# Minibinder mutations against an SRPBCC family protein

The target is an SRPBCC family protein from Acidimicrobiia.

Target sequence: MKVTWFSARNISLSTVPVPLEEIWTLITDPSTLASLTPLVRSIEASGSHWRWTLNGIEGLGLKVEPEFTERMEFTHQEQIVFAHDPPEGANERASVEGVYDFVPVGTHSTELKVDLTLAVNLPLPRLSRPAVESIMHTSMRLTGQRFASNLYTQLGLDPDDVDIAELPVPKR

Starting binder: SELEEEAQRKIMEYANEQYKKMLKEYEEKVKEIEEERGGELTEEEKEEYLYNAHARFLEKLREYAYEKEEELEEEEEEQ

Co-folded model of the target and the binder:
Amino acid sequence: MKVTWFSARNISLSTVPVPLEEIWTLITDPSTLASLTPLVRSIEASGSHWRWTLNGIEGLGLKVEPEFTERMEFTHQEQIVFAHDPPEGANERASVEGVYDFVPVGTHSTELKVDLTLAVNLPLPRLSRPAVESIMHTSMRLTGQRFASNLYTQLGLDPDDVDIAELPVPKR
Amino acid sequence: SELEEEAQRKIMEYANEQYKKMLKEYEEKVKEIEEERGGELTEEEKEEYLYNAHARFLEKLREYAYEKEEELEEEEEEQ
Repeated sequence: MKVTWFSARNISLSTVPVPLEEIWTLITDPSTLASLTPLVRSIEASGSHWRWTLNGIEGLGLKVEPEFTERMEFTHQEQIVFAHDPPEGANERASVEGVYDFVPVGTHSTELKVDLTLAVNLPLPRLSRPAVESIMHTSMRLTGQRFASNLYTQLGLDPDDVDIAELPVPKR
Repeated sequence: SELEEEAQRKIMEYANEQYKKMLKEYEEKVKEIEEERGGELTEEEKEEYLYNAHARFLEKLREYAYEKEEELEEEEEEQ
């Protein structure tokens, strides 16, 4: 079975009407971050290395539960950087690379910029790359909306007030 | 190559059609279950159904894409 790496990048910007510290506290806790992120079963932290486990795929007698390991770099109340850093010898089939940026807006609001690249290794031929990556872009947008809604709910805000702007991805 | 680009276009068209169909069937299934149950599914329940719907979609796309890859290889050998 041939396997191919597929990737998609999404950059989003939102202003959340709560102080930065409240968002930071939620997002820097592995258990809380997992509960905010759609389809994530758990995040297990070992120092700076966080192991993400996604919910399994069940159907037609097949179940797969992807795991991937991210090196997390925290700059207190400014930035979180994600970098794929699997254990030696591991063959991880998914990863996220990217950055969360936090900027206070006055005393009661926070600008949150999320710049993520999702990569997955699937048993699909390279000919399918444009189709698969297009679907990945759509899925990232939907996941970003759900993450923001979950975050709003956790903060005691109305999830219907979520307002996310997608920013253009710089060309390489 | 023009043959490779045509194969990618066919795969893209198939993927777009099947993905839209999958989303529509998912939404109809959720609505049907909620009506029968007399209450809304939790977000976790909906996510699980949608994730499994994606899995079935990917299997169909895999089958179609490999078929197009085989056709492309045969066409290239005939040239």

All structures and binding effects here are computed predictions, not experimental measurements.

## Tyr51→Val + Arg56→Met + Phe57→Val + Arg62→Ile

What happens when four large side chains on the binder's second helix become smaller and nonpolar?

Result: A large predicted loss, so the starting binder stays. Val51 keeps Tyr51's contact with target Ile57 but loses Gly56 and the hydrogen bond to Asn55's backbone. Val57 hardly reaches target Ile135, where Phe57 rests. Ile62 trades target Met1 for Pro125, and position 56 has no steady partner either way. Shorter reach may be costly, though no mutation is isolated.

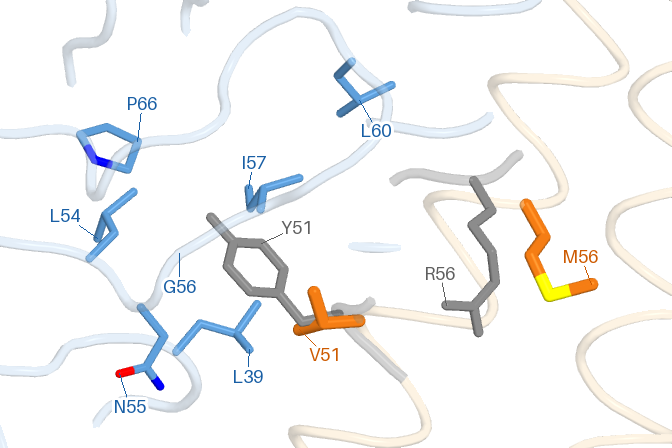
Tyr51→Val and Arg56→Met near target Asn55, Gly56 and Ile57, with old side chains gray, new ones orange and target residues blue. Here and below, any dashes link polar atoms that lie close in one sampled model; the text goes by what most predictions agree on, which may be fewer bonds.

## Arg62→Met + Ala65→Leu

How does the binder fare with methionine and leucine a turn apart on its second helix?

Result: The pair is predicted to be very harmful and is dropped. Arg62 originally lies against target Met1 and Leu124, and Ala65 against Pro125. Leucine might crowd that loop, but the variant cannot be placed reliably, so this is conjecture.

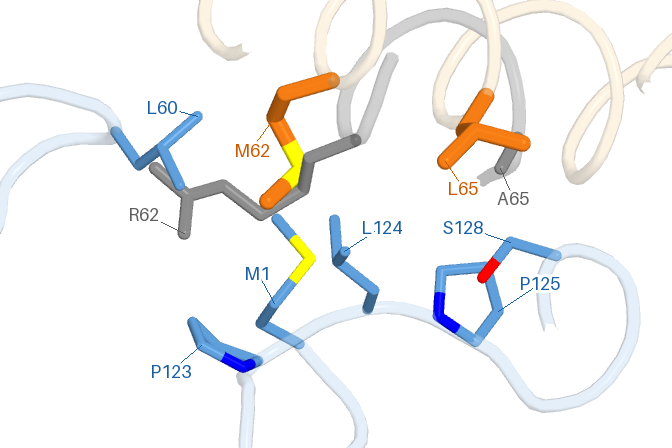
Arg62→Met and Ala65→Leu beside target Met1, Leu124 and Pro125.

## Arg62→Gln

What if binder position 62 alone changes, to a neutral polar residue?

Result: This is predicted to be harmless, but offers no gain and is not kept. Gln62 preserves the contacts with target Met1 and Leu124 and adds a hydrogen bond to Pro123's backbone. Arginine's charge appears dispensable here.

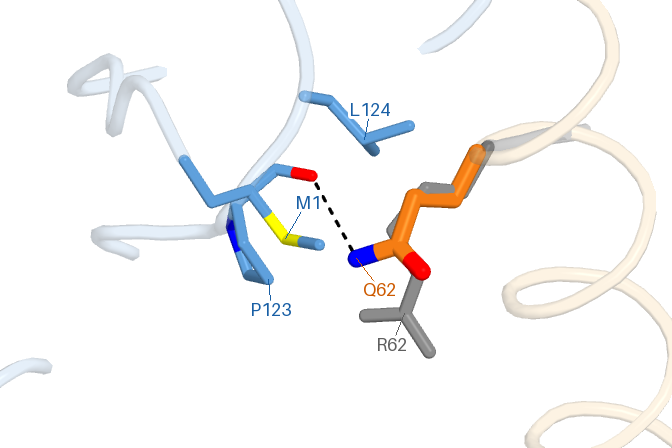
Arg62→Gln with target Met1, Pro123 and Leu124.

## Glu43→Asp + Glu69→Asp

What follows from shortening two acids near opposite ends of the binder's second helix?

Result: Predicted binding is essentially unchanged, and the starting binder stays. Asp69 retains the salt bridge to target Lys2 and the contact with Leu127, adding Pro125. Asp43 merely grazes target Arg146, whereas Glu43 has no steady partner. Preserving charge plausibly preserves the main interaction.

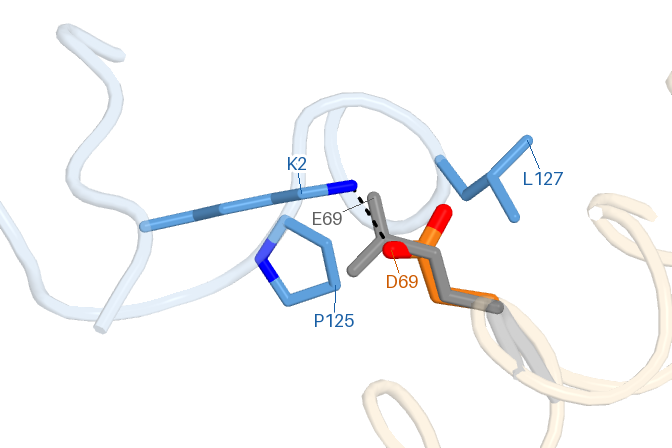
Glu69→Asp with target Lys2, Pro125 and Leu127.

## Tyr26→Trp + Glu47→Asp

How do a larger ring on the binder's first helix and a shorter acid on its second perform?

Result: They come out ahead in the prediction, making this the best design so far. Asp47 keeps the salt bridge to target Arg146 and now also nestles against Leu39, hydrogen-bonding to its backbone. Neither ring at position 26 steadily touches the target. The shorter acid may fit this loop better, although an indirect contribution from Trp26 remains possible.

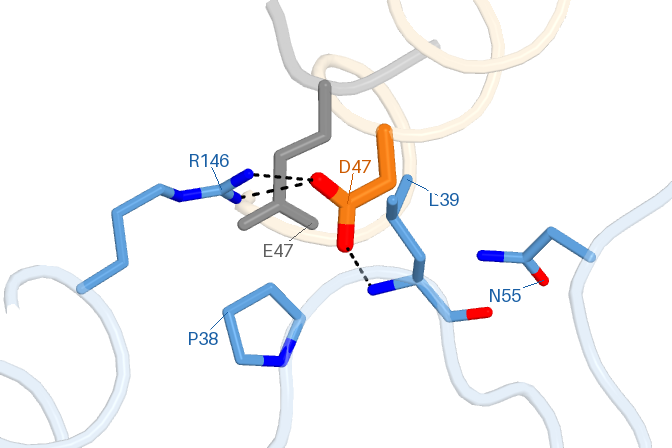
Glu47→Asp with target Pro38, Leu39, Asn55 and Arg146.

## Glu48→Asp

What does shortening the neighboring binder acid do?

Result: It is predicted to boost binding and is carried forward. Glu48 only brushes target Ile57. Asp48 sits against it, forms a salt bridge with Arg41 and hydrogen-bonds to Asn55. The mutation alone earns the gain, perhaps by placing its carboxylate nearer these polar partners.

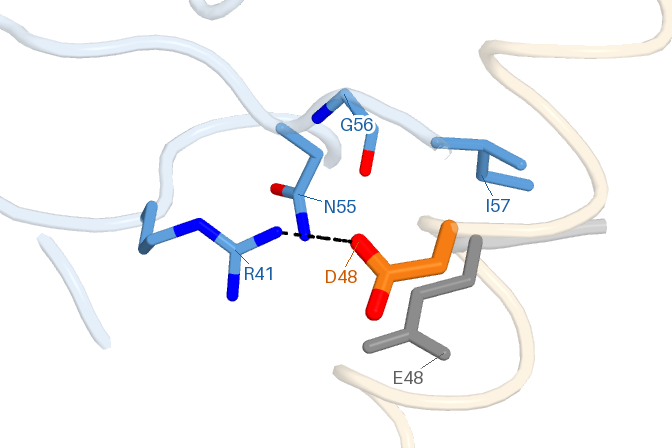
Glu48→Asp with target Arg41, Asn55 and Ile57.

## Glu43→Asn + Glu44→Lys

What if two acids early in the binder's second helix become an amide and a base?

Result: The prediction shows neither gain nor loss, and the pair is set aside. In the best design so far, Glu43 and Glu44 form salt bridges with target Arg146 and Arg41. Asn43 instead hydrogen-bonds to target Asn150, while Lys44 bonds to the backbone of Ala34, Thr37 and Val40, whose carbonyl oxygens would suit its ammonium group. Binder Asp48 also loses Arg41, so new and lost interactions may cancel.

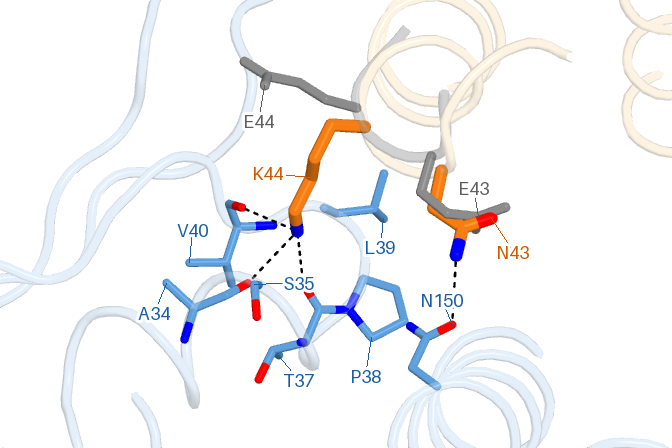
Glu43→Asn and Glu44→Lys with target Ala34, Thr37, Val40 and Asn150.

## Ala7→Pro + Tyr19→Ile + Tyr51→Phe + Arg56→Trp

How do two nonpolar replacements on each binder helix fare?

Result: The variant falls far behind in the prediction and is discarded. Pro7 still touches target Leu127, but proline tends to disrupt helices. Ile19 keeps target Ile135 and loses Thr138. Phe51 stays against target Asn55 and Gly56, while Trp56, like arginine, finds no steady partner. Binder Asp47 also loses its bond to target Leu39. Blame cannot be assigned individually.

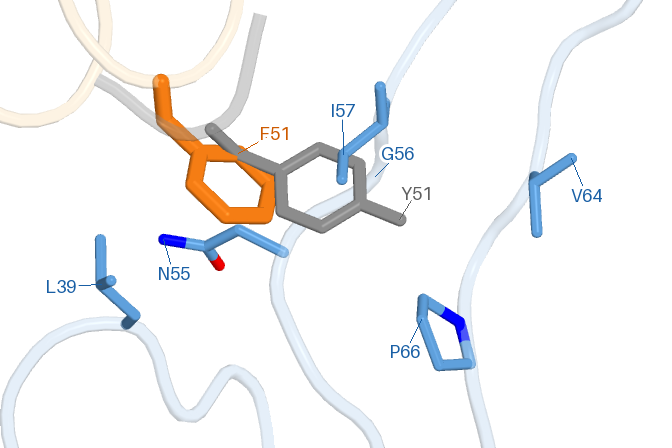
Tyr51→Phe with target Leu39, Asn55, Gly56 and Ile57.

## Tyr19→Gln + Leu58→Met

What about glutamine on the binder's first helix and methionine on its second?

Result: This is predicted to diminish binding and is not kept. Gln19 gives up tyrosine's contacts with target Ile135 and Thr138, position 58 moves from target Leu122 to Leu60, and the binder shifts. A flexible amide probably covers this helical surface less well than a ring, though Met58 may contribute.

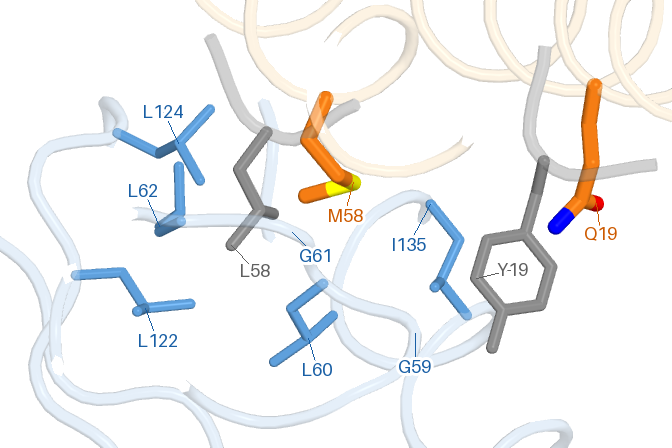
Tyr19→Gln and Leu58→Met with target Leu60, Leu122 and Ile135.

## Ala15→Trp

What happens with tryptophan midway along the binder's first helix?

Result: This single mutation brings a large predicted loss and is rejected. Ala15 lies against target Ile135, whereas the variant has no dependable docked arrangement. The likely reason is that a space fitting a methyl group cannot hold an indole.

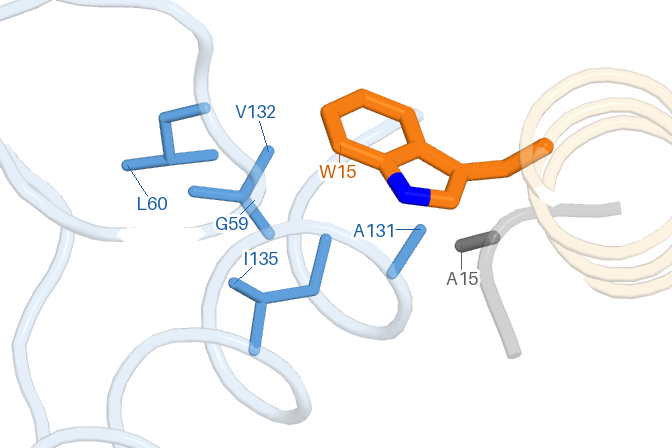
Ala15→Trp near target Ala131, Val132 and Ile135.

## Glu44→Lys + Tyr51→Thr + Arg62→Gln + Glu69→Leu

How do these four mutations along the binder's second helix combine?

Result: They are predicted to be helpful, and all enter the best design so far. Lys44 again swaps target Arg41 for the backbone of Ala34, Thr37 and Val40. Thr51 gives up tyrosine's contacts with target Gly56 and Pro66 but hydrogen-bonds to Asn55 and touches Ile57. Gln62 keeps target Pro123 and Leu124, adding Met1 and Leu60. Leu69 exchanges a salt bridge with target Lys2 for nonpolar contact with Leu127.

Lys44 and Gln62 have each appeared without a predicted gain, so Thr51, Leu69 or the combination may be responsible. Binder Asp48 loses its contacts, suggesting they are not essential.

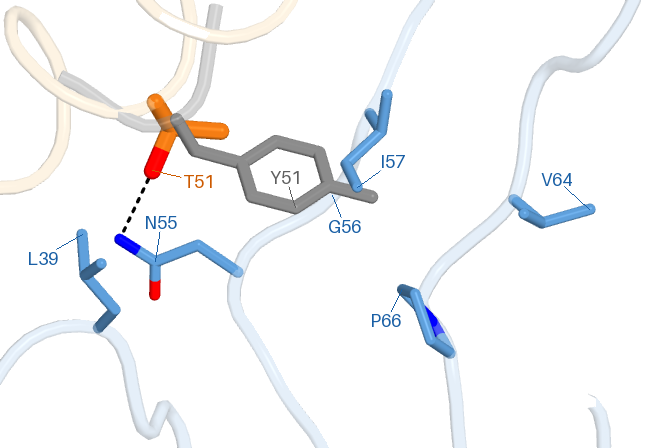
Tyr51→Thr with target Asn55, Gly56, Ile57 and Pro66.

## Gln8→Leu + Lys44→Ala + Asp47→Asn + Phe57→Gly

What results from one mutation on the binder's first helix and three on its second?

Result: The set is predicted to be very harmful and is dropped. No convincing complex emerges, so new contacts are unknown. Gln8 previously touches target Leu127 and Pro130. Chemically, Ala44 cannot make lysine's side-chain hydrogen bonds, Asn47 cannot form a salt bridge with target Arg146, and Gly57 has no side chain to cover Ile135. Any of these could matter.

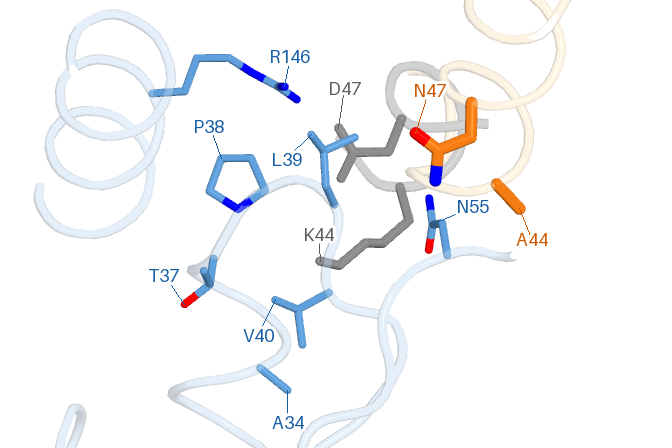
Lys44→Ala and Asp47→Asn, with the variant laid onto the earlier design's pose, near target Ala34, Thr37, Leu39, Val40 and Arg146.

## Glu43→Arg + Leu50→Ala + Gln62→Glu + Lys68→His

How does the binder's second helix respond to altered charges and a trimmed leucine?

Result: A large predicted loss leaves the best design so far in place. Arg43 abandons target Arg146 for the backbone of Ser35 and Thr37, perhaps displacing binder Lys44, which loses Ala34 and approaches the like-charged Arg41. Ala50 scarcely reaches leucine's partner, target Leu39. Glu62 keeps only target Leu124, losing the bond to Pro123, whose carbonyl needs a donor. His68 loses a faint contact with target Leu127.

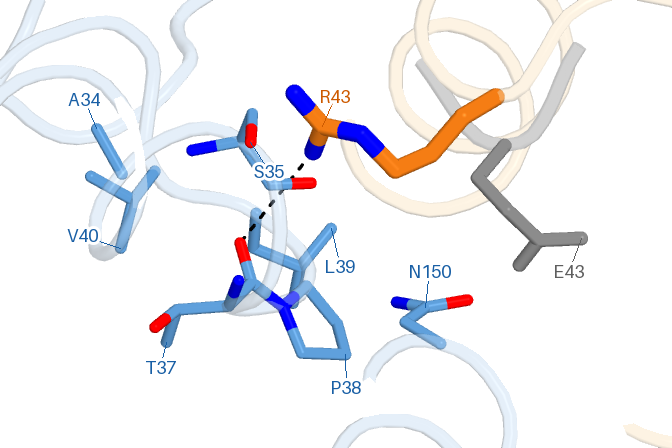
Glu43→Arg with target Ala34, Ser35, Thr37 and Val40.

## Phe57→Met + Leu58→Arg

What if these neighbors midway along the binder's second helix change together?

Result: They come out far behind in the prediction and are not kept. Phe57 and Leu58 rest on target Ile135 and Leu60, but neither replacement holds a steady contact. The binder shifts, and its Lys44 loses bonds to target Ala34 and Thr37. Losing the ring, or bringing charge to a nonpolar patch, could explain this.

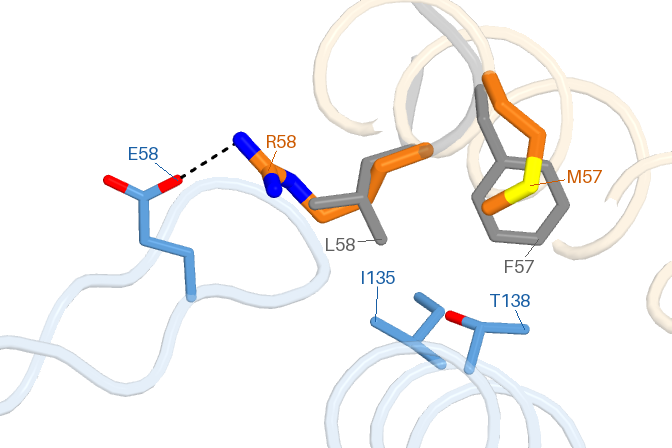
Phe57→Met and Leu58→Arg, with the old binder laid onto the new pose, near target Glu58, Ile135 and Thr138.

## Tyr19→Phe + Ala55→Arg

How do phenylalanine on the binder's first helix and arginine on its second fare?

Result: The pair is predicted to be harmless, without improvement, and is not adopted. Phe19 retains target Ile135 and Thr138, suggesting that the ring matters more than the hydroxyl. Arg55 lies against target Glu58, which alanine only skims, but forms no salt bridge.

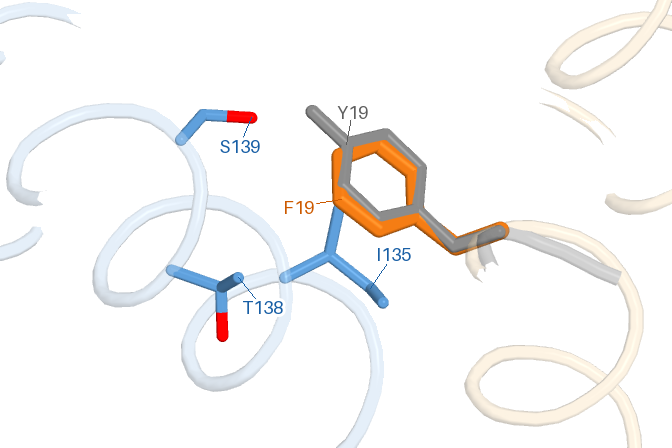
Tyr19→Phe with target Ile135, Thr138 and Ser139.

## The final design

The best design overall carries Tyr26→Trp + Glu44→Lys + Glu47→Asp + Glu48→Asp + Tyr51→Thr + Arg62→Gln + Glu69→Leu. It shows a large predicted gain over the start, with a confidently modelled interface.

Final binder: SELEEEAQRKIMEYANEQYKKMLKEWEEKVKEIEEERGGELTEKEKDDYLTNAHARFLEKLQEYAYEKLEELEEEEEEQ

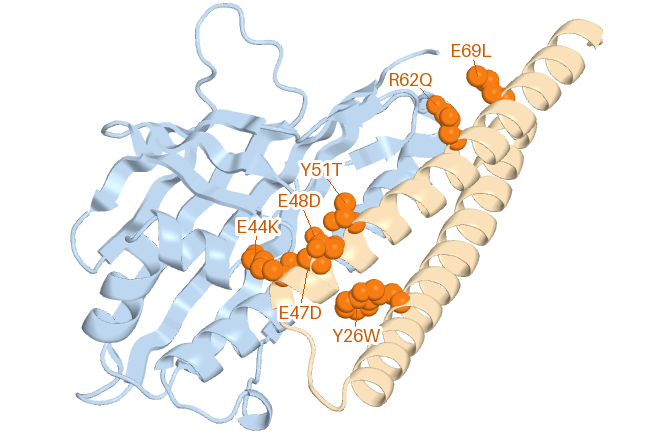
The whole final complex, with the target pale blue, the binder pale orange and side chains that differ from the start as orange spheres.

## What this target wants from a binder

The predictions favor nonpolar cover for target Ile135: a small residue at binder position 15 and aromatic rings at 19 and 57. Binder Leu58 covers target Leu60, Ala65 fits against Pro125, and Ala7, Ile11, Leu69 and Leu72 surround Leu127.

Around the target's polar loops, they favor aspartate at binder position 47, for Arg146 and Leu39's backbone, and at 48, although that residue's contacts do not persist. Lys44, Thr51 and Gln62 supply hydrogen-bond donors, with a benefit predicted only in combination with Leu69.

The clearest thing to avoid is tryptophan's bulk at binder position 15. The predictions also disfavor, on evidence from combined mutations only, losing the rings at 19 or 57, proline in the first helix, leucine at 65, arginine at 43 or 58, and nonpolar or acidic residues at 62.